# Shaping a minibinder for PilT

The target is the twitching motility protein PilT from Magnetobacterium.

Target sequence: MNKYLLDTNILGYIEMRDAPNHKNIEKRLAGLNDEDEIYVSILAIYEMYYGASRCTPENRSKMLSMIESIKKRFIILPLQEEGAEVYGRLKTIYEEKIGISKKEITKHNIDFILAASAITAKAILVSNDALFENIQRIYPKLKLENWVKVIGSFAK

Starting binder sequence: MVRIFIDQLVLDMVEPGESMFVRLKGDDGKIYRAFIERDKDSADFFLRLMNGHVYPVDTEKLTAITDPDAR

Predicted starting complex, target first:
Amino acid sequence: MNKYLLDTNILGYIEMRDAPNHKNIEKRLAGLNDEDEIYVSILAIYEMYYGASRCTPENRSKMLSMIESIKKRFIILPLQEEGAEVYGRLKTIYEEKIGISKKEITKHNIDFILAASAITAKAILVSNDALFENIQRIYPKLKLENWVKVIGSFAK
Amino acid sequence: MVRIFIDQLVLDMVEPGESMFVRLKGDDGKIYRAFIERDKDSADFFLRLMNGHVYPVDTEKLTAITDPDAR
């Protein structure tokens, strides 16, 4: 049994049938075992509510319905307290090995929390963001897959 | 033959020509991963299972009837 944790971009690609990478994501989903679990982080829910609060009342209603749909279609993964220590370690190691400034790394706080959540939950993080490849290189316990990668071709 | 239950909220959100990844319960107690697809021309709903098989959605009963012997 594998646990998969989707980042927000991958979730968007799953929902959009005509997205350029949707076919590869469908193939990957079809290849999962019946007992495998697919999670969406509570962090994605947080970001979606922020997006909703910024919308006109009409669009807010649509976004709230999408959030409820996500909760019904996916398992929502909460943050674990154990992830807090991992989060601090990941950021510190990343600063030391990559040489990124404190100001610049702070722009990625949510991403480091997501990585720590995946590690703590023993889940495979599903993302196309290069940041997570860098994190995996310095912290190999992060399991990472890219479901939007186009085999043998470049973007049109 | 398995009856798969579909949530009205999900159907309400899928526009013609769109699809939505879903996790649905069958009357056998199992969870089925699938896509709800809506035809762009007819606006009819279809359930596509991960094995590629496609079944019409009964929007009045909120179900799709699958054939366990389908290939």

All structures and binding outcomes here are computer predictions, with nothing measured in the lab.

## The binder's strands and the target's Leu29 to Asp34 stretch

What does R48H, on the binder's fourth strand, do?

Prediction: The modelled interface deteriorates, and the starting design remains the parent sequence. Binder Arg48 has no lasting contact with PilT, yet with histidine there the candidate cannot be placed reliably on the target. The contacts do not explain why.

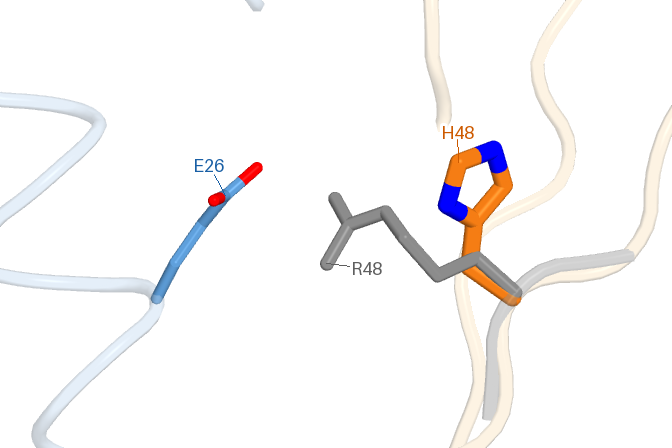
R48H overlaid on the parent pose near target Glu26, with the old side chain gray, the new one orange and the target's residues blue. Dashes in these pictures mark polar contacts in a single prediction; the text counts only contacts that most of the models share.

How does R33L, on the third strand, fare?

Prediction: This candidate is a far better predicted binder and becomes the parent sequence. Binder Arg33 hydrogen bonds to the backbone of target Leu32 and Asn33 and rests against Leu32. Leu33 keeps the packing with Leu32, adds packing with target Asp34 and forms a backbone hydrogen bond to it. The shorter, nonpolar side chain may let the strand settle against this target loop so that the main chain can do the bonding.

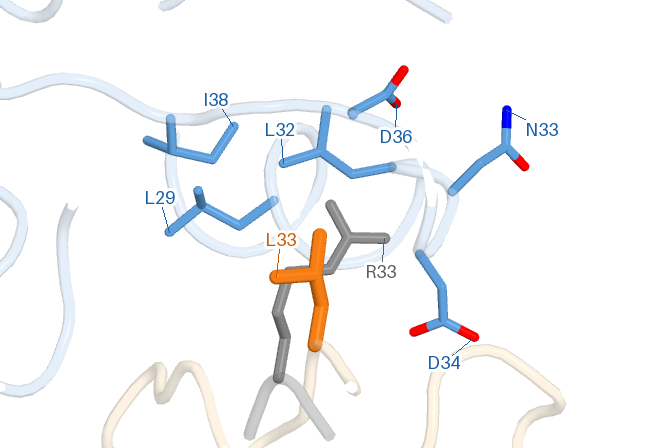
R33L beside target Leu32, Asn33 and Asp34.

What happens with M50Q, in a binder loop?

Prediction: The modelled interface improves, and Gln50 is carried forward. Binder Met50 only leans on target Ala30. Glutamine preserves that contact and adds hydrogen bonds to the backbone of target Leu29, Ala30 and Leu32. A target helix ends here, and such ends typically expose carbonyl oxygens, which probably suit an amide side chain.

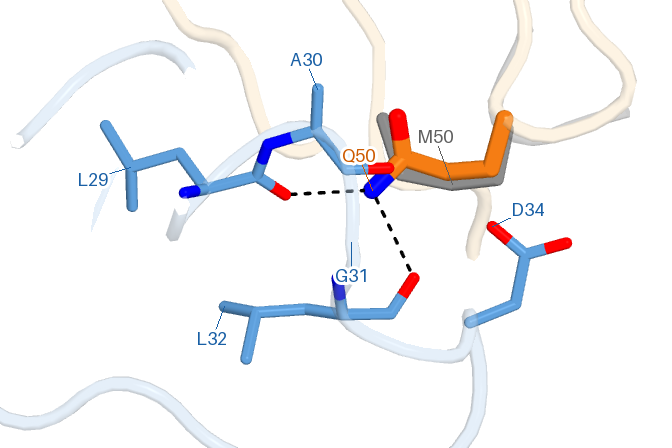
M50Q with target Leu29, Ala30 and Leu32.

## The second strand, facing target Arg73 and Arg17

What is the effect of R23M, on the second strand?

Prediction: Predicted binding is far poorer, so Arg23 stays. In the parent sequence it lies against target Arg73 and Ile75, whereas the methionine candidate has no dependable bound arrangement. Methionine can mimic arginine's nonpolar stem, so the extra reach or charged tip may matter, although no salt bridge to the target is seen.

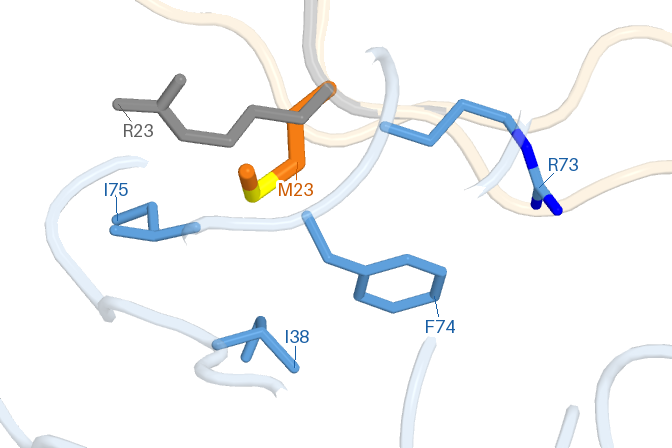
R23M overlaid on the parent pose near target Arg73 and Ile75.

And E18D, which shortens an acidic side chain on that strand?

Prediction: The modelled interface is essentially unchanged in quality, and the parent sequence keeps Glu18. Both residues touch target Arg17, and aspartate also forms a salt bridge with it. The new pairing brings no clear benefit, perhaps because water competes well for these charges.

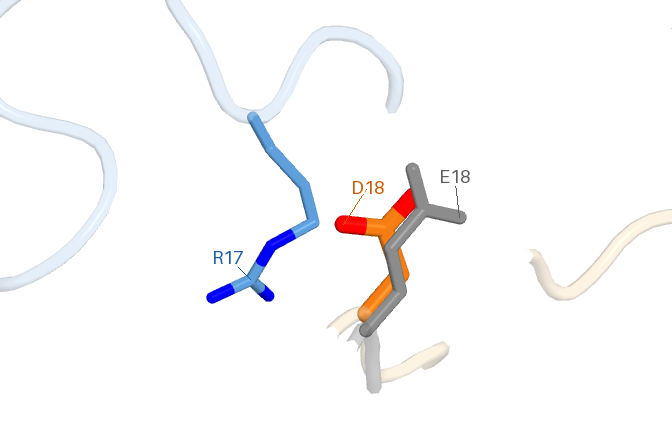
E18D next to target Arg17.

## Around the target loop at Leu32

What comes of combining L33H and F35L on the third strand with Q50H in the loop?

Prediction: The result is a poorer predicted binder, and none of the three is kept. Binder His33 retains the backbone bond to target Asp34, adds bonds to the backbone of Leu32 and Asn33, and packs with Asp34, Asp36 and Ile38. Binder Leu35 touches target Glu26 and Ala30 but misses Leu29, which Phe35 reaches. Binder His50 bonds to the backbone of target Ala30 and Gly31, giving up glutamine's bonds to Leu29 and Leu32.

Elsewhere, binder Leu9 and Phe21 gain contacts while Val10 and Met13 lose some. No single replacement can be blamed, but new contacts evidently do not guarantee a better prediction.

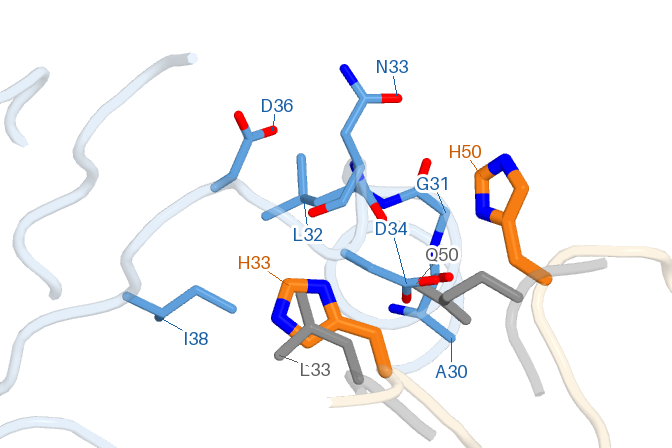
L33H and Q50H among target Ala30, Gly31, Leu32, Asn33 and Asp34.

How does Q50K do on its own?

Prediction: The modelled interface deteriorates, leaving Gln50 in place. Lysine only grazes target Ala30 and Leu32 through Asp34, and glutamine's hydrogen bonds disappear. Binder Arg71 gains a contact with target Asp34 and a salt bridge with Glu35, while binder Met13 and Leu33 lose target Ser69 and Leu32, respectively. This supports the idea that the site favors well-placed hydrogen bonds over positive charge.

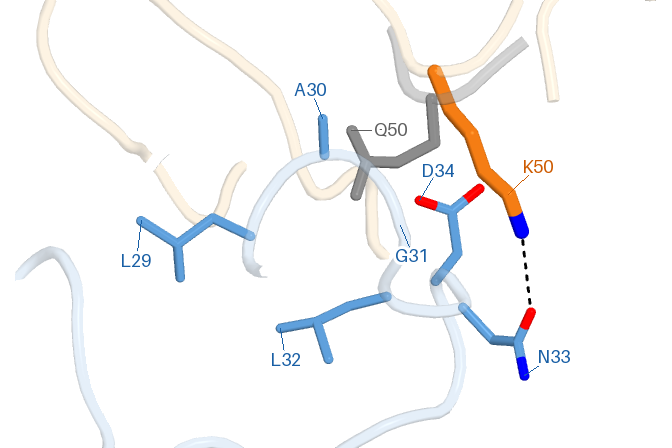
Q50K beside the target stretch from Leu29 to Asp34.

## The first helix and the strands

What follows from L9F on the binder's first helix, together with R23Y and F35L on its strands?

Prediction: This is a far poorer predicted binder, and it is dropped. In the parent sequence, Leu9 meets target Glu68 and Lys72, Arg23 meets target Arg73 and Ile75, and Phe35 covers target Glu26, Leu29 and Ala30. The candidate's placement is too uncertain to read new contacts. The R23M result makes losing Arg23 a plausible cause, though the three effects cannot be separated.

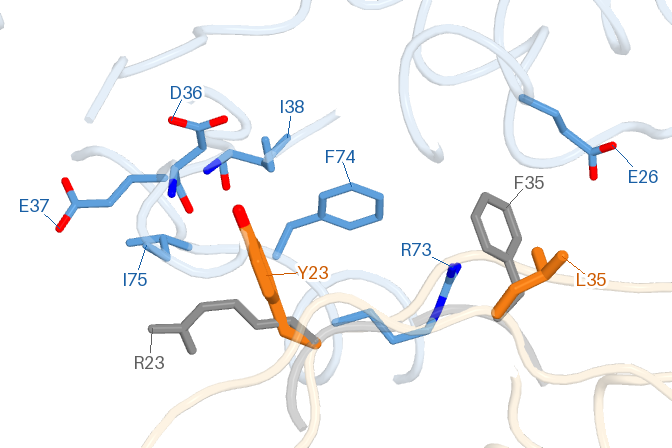
R23Y and F35L overlaid on the parent pose near target Glu26, Arg73 and Ile75.

What about L9A alone?

Prediction: The modelled interface deteriorates sharply, so Leu9 is retained. Leucine lies against Glu68 and Lys72 on a target helix, while alanine hardly reaches Lys72. Both target residues have hydrocarbon stems beneath their charges, and a methyl group is probably too small to cover them.

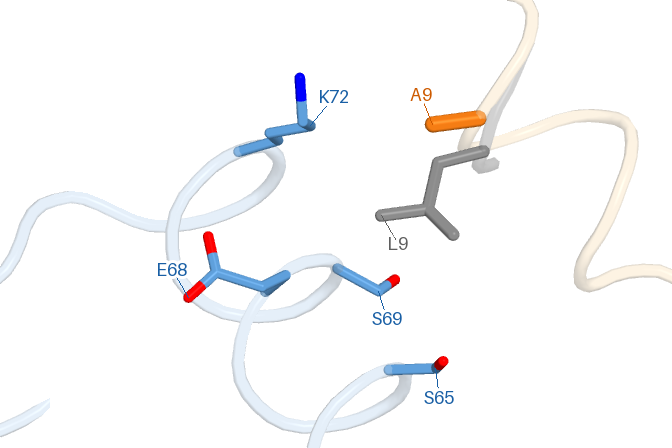
L9A opposite target Glu68, Ser69 and Lys72.

How do E18I and F21K on the second strand perform alongside Q50N?

Prediction: They make a far poorer predicted binder, and the parent sequence stands. No trustworthy complex emerges. In the parent, Glu18 touches target Arg17, Gln50 bonds to the target backbone, and Phe21 nestles among target Leu29, Ile38 and Phe74 with a backbone hydrogen bond to Arg73. Putting lysine's charge into that hydrophobic cluster is a likely problem, but F21K is not tested alone.

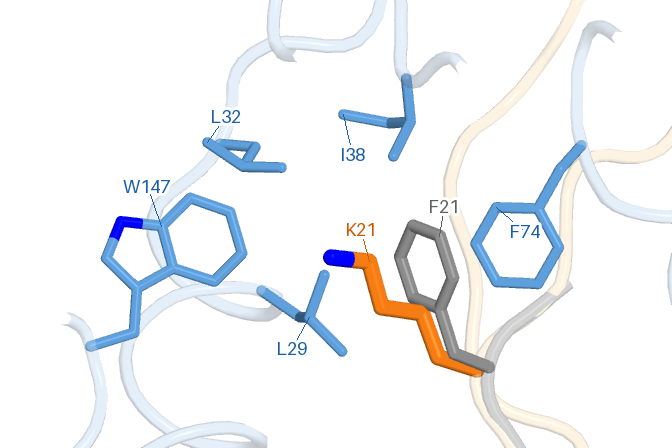
F21K overlaid on the parent pose among target Leu29, Ile38 and Phe74.

What if D7Q, in a binder loop, joins E18Q and M20Y on the second strand?

Prediction: The modelled interface deteriorates greatly, and all three are discarded. Binder Asp7 forms a salt bridge with target Lys72, while binder Glu18 and Met20 touch target Arg17 and Arg73, respectively. The candidate has no reliable docking position. Removing two negative charges that face basic residues could be responsible, as could the bulkier tyrosine.

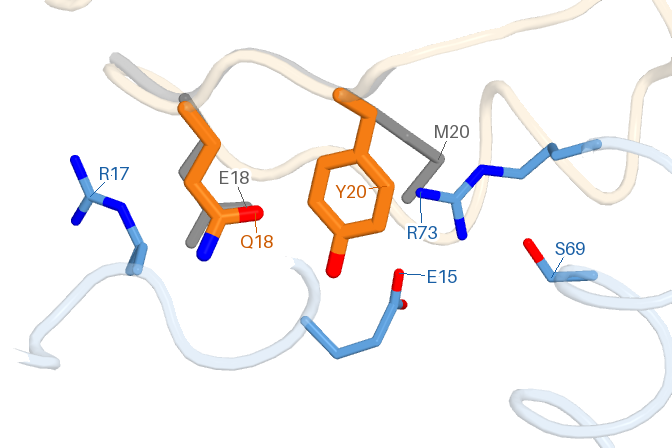
M20Y and E18Q with target Arg17 and Arg73.

Where does V10F, on the first helix, lead?

Prediction: It gives a better predicted binder, and Phe10 joins the parent sequence. Binder Val10 touches only target Arg73, whereas phenylalanine spans Lys72 and Arg73, plausibly offering a broad surface for their long side chains. Other contacts adjust: binder Leu9 trades target Lys72 for Ser69, and binder Met13 and Leu33 lose their packing with target Ser65 and Leu32, respectively.

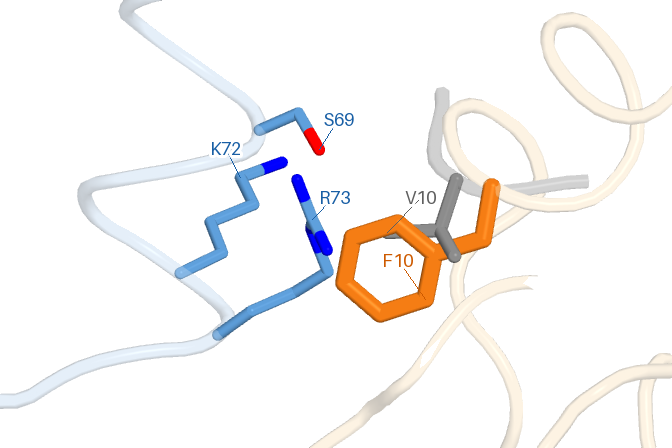
V10F beside target Ser69, Lys72 and Arg73.

## Along the sheet, from target Glu26 to Asp34

What does S19P do to the second strand?

Prediction: A far poorer predicted binder results, so Ser19 remains. Serine makes a backbone hydrogen bond to target Arg17 and another hydrogen bond to target Glu26. With proline, the binder's position becomes uncertain. Proline lacks both the hydroxyl and the backbone NH, so it may remove these bonds and distort the strand.

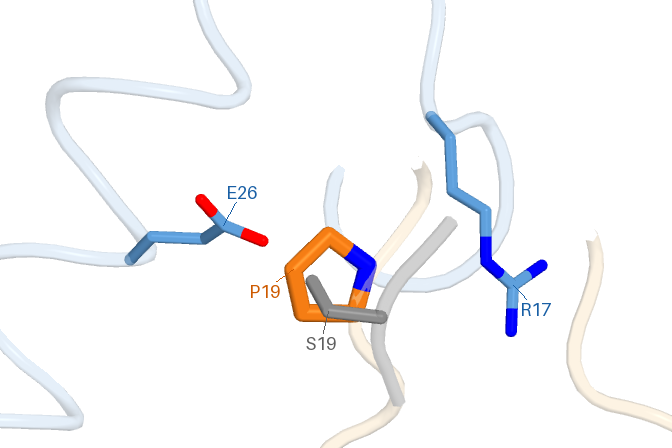
S19P overlaid on the parent pose near target Arg17 and Glu26.

How does E37L on the third strand fare with A43G and D44N on the fourth?

Prediction: The modelled interface improves, and all three replacements are carried forward. None of these positions holds a steady target contact before or after, though binder Met13 regains target Ser65. Binder Glu37 lies near target Glu26 in the starting design, so reduced charge repulsion is possible. Direct contacts do not account for the gain, and no one replacement can take the credit.

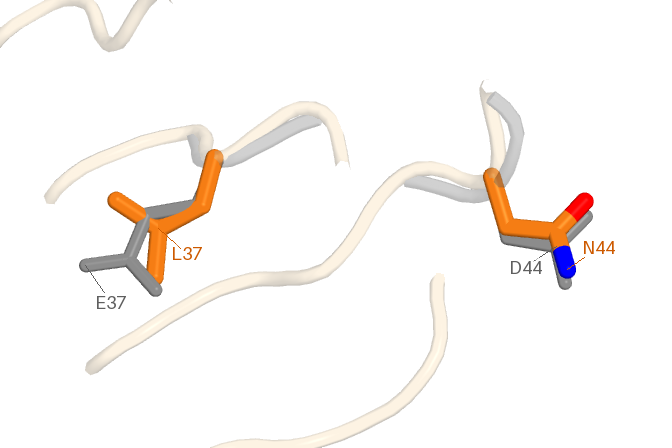
E37L and D44N, with no target residue close enough to be drawn.

What is the effect of I31M, on the third strand?

Prediction: Predicted binding stays about level, and the parent sequence keeps Ile31. Either side chain merely brushes target Asp34, which fits a position at the rim of the interface.

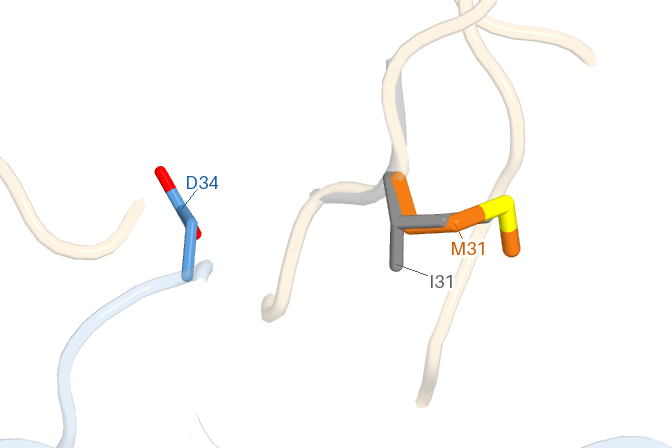
I31M near target Asp34.

## The target helix at Ser65 and Met66

What happens with M13N, on the binder's first helix?

Prediction: The modelled interface deteriorates severely, and Met13 is kept. Methionine lies across target Ser65, Met66 and Ser69. Asparagine still touches the first two and hydrogen bonds to Ser65 and the Met66 backbone, but no longer reaches Ser69. Binder Arg23 also loses target Arg73, while binder Leu9 and Leu33 regain target Lys72 and Leu32. The new bonds apparently cannot replace a longer, nonpolar side chain.

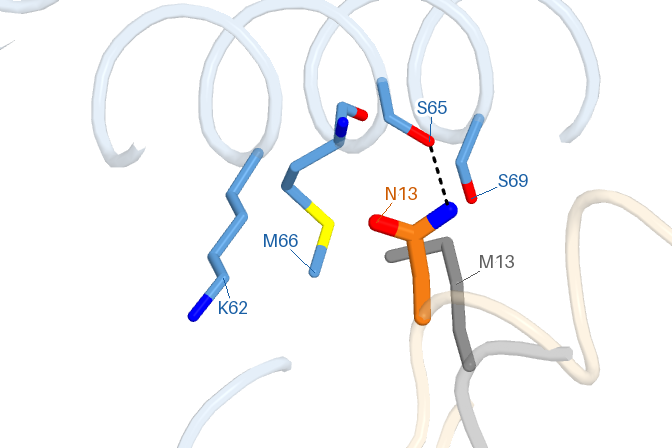
M13N facing target Ser65, Met66 and Ser69.

## The whole interface

The best design carries V10F, R33L, E37L, A43G, D44N and M50Q. It is a far better predicted binder than the start, with a confidently modelled interface.

Final binder sequence: MVRIFIDQLFLDMVEPGESMFVRLKGDDGKIYLAFILRDKDSGNFFLRLQNGHVYPVDTEKLTAITDPDAR

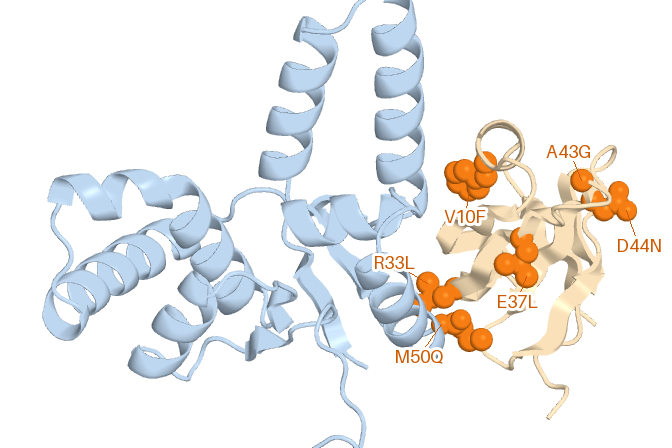
The final complex, with PilT pale blue, the binder pale orange and side chains that differ from the start as orange spheres.

The predictions favor substantial nonpolar side chains against the target helix from Ser65 to Arg73, supplied by binder Leu9, Phe10 and Met13. On the binder's sheet, Phe21 sits among target Leu29, Ile38 and Phe74, and Phe35 covers Leu29 and its neighbors, although both are tested only in combinations. At the target's Leu29 to Asp34 stretch, the favored binder residues are Leu33, with its backbone bond to Asp34, and Gln50, whose amide reaches the target backbone.

The predictions also favor keeping binder Ser19 and Arg23 and, less certainly, the salt bridge from Asp7 to target Lys72. They argue against shrinking Leu9, making position 13 short and polar, or placing proline at 19, histidine at 48, lysine at 50 or, probably, a charge at 21. Extra hydrogen bonds or salt bridges alone do not assure better predicted binding, especially when packing is lost in exchange.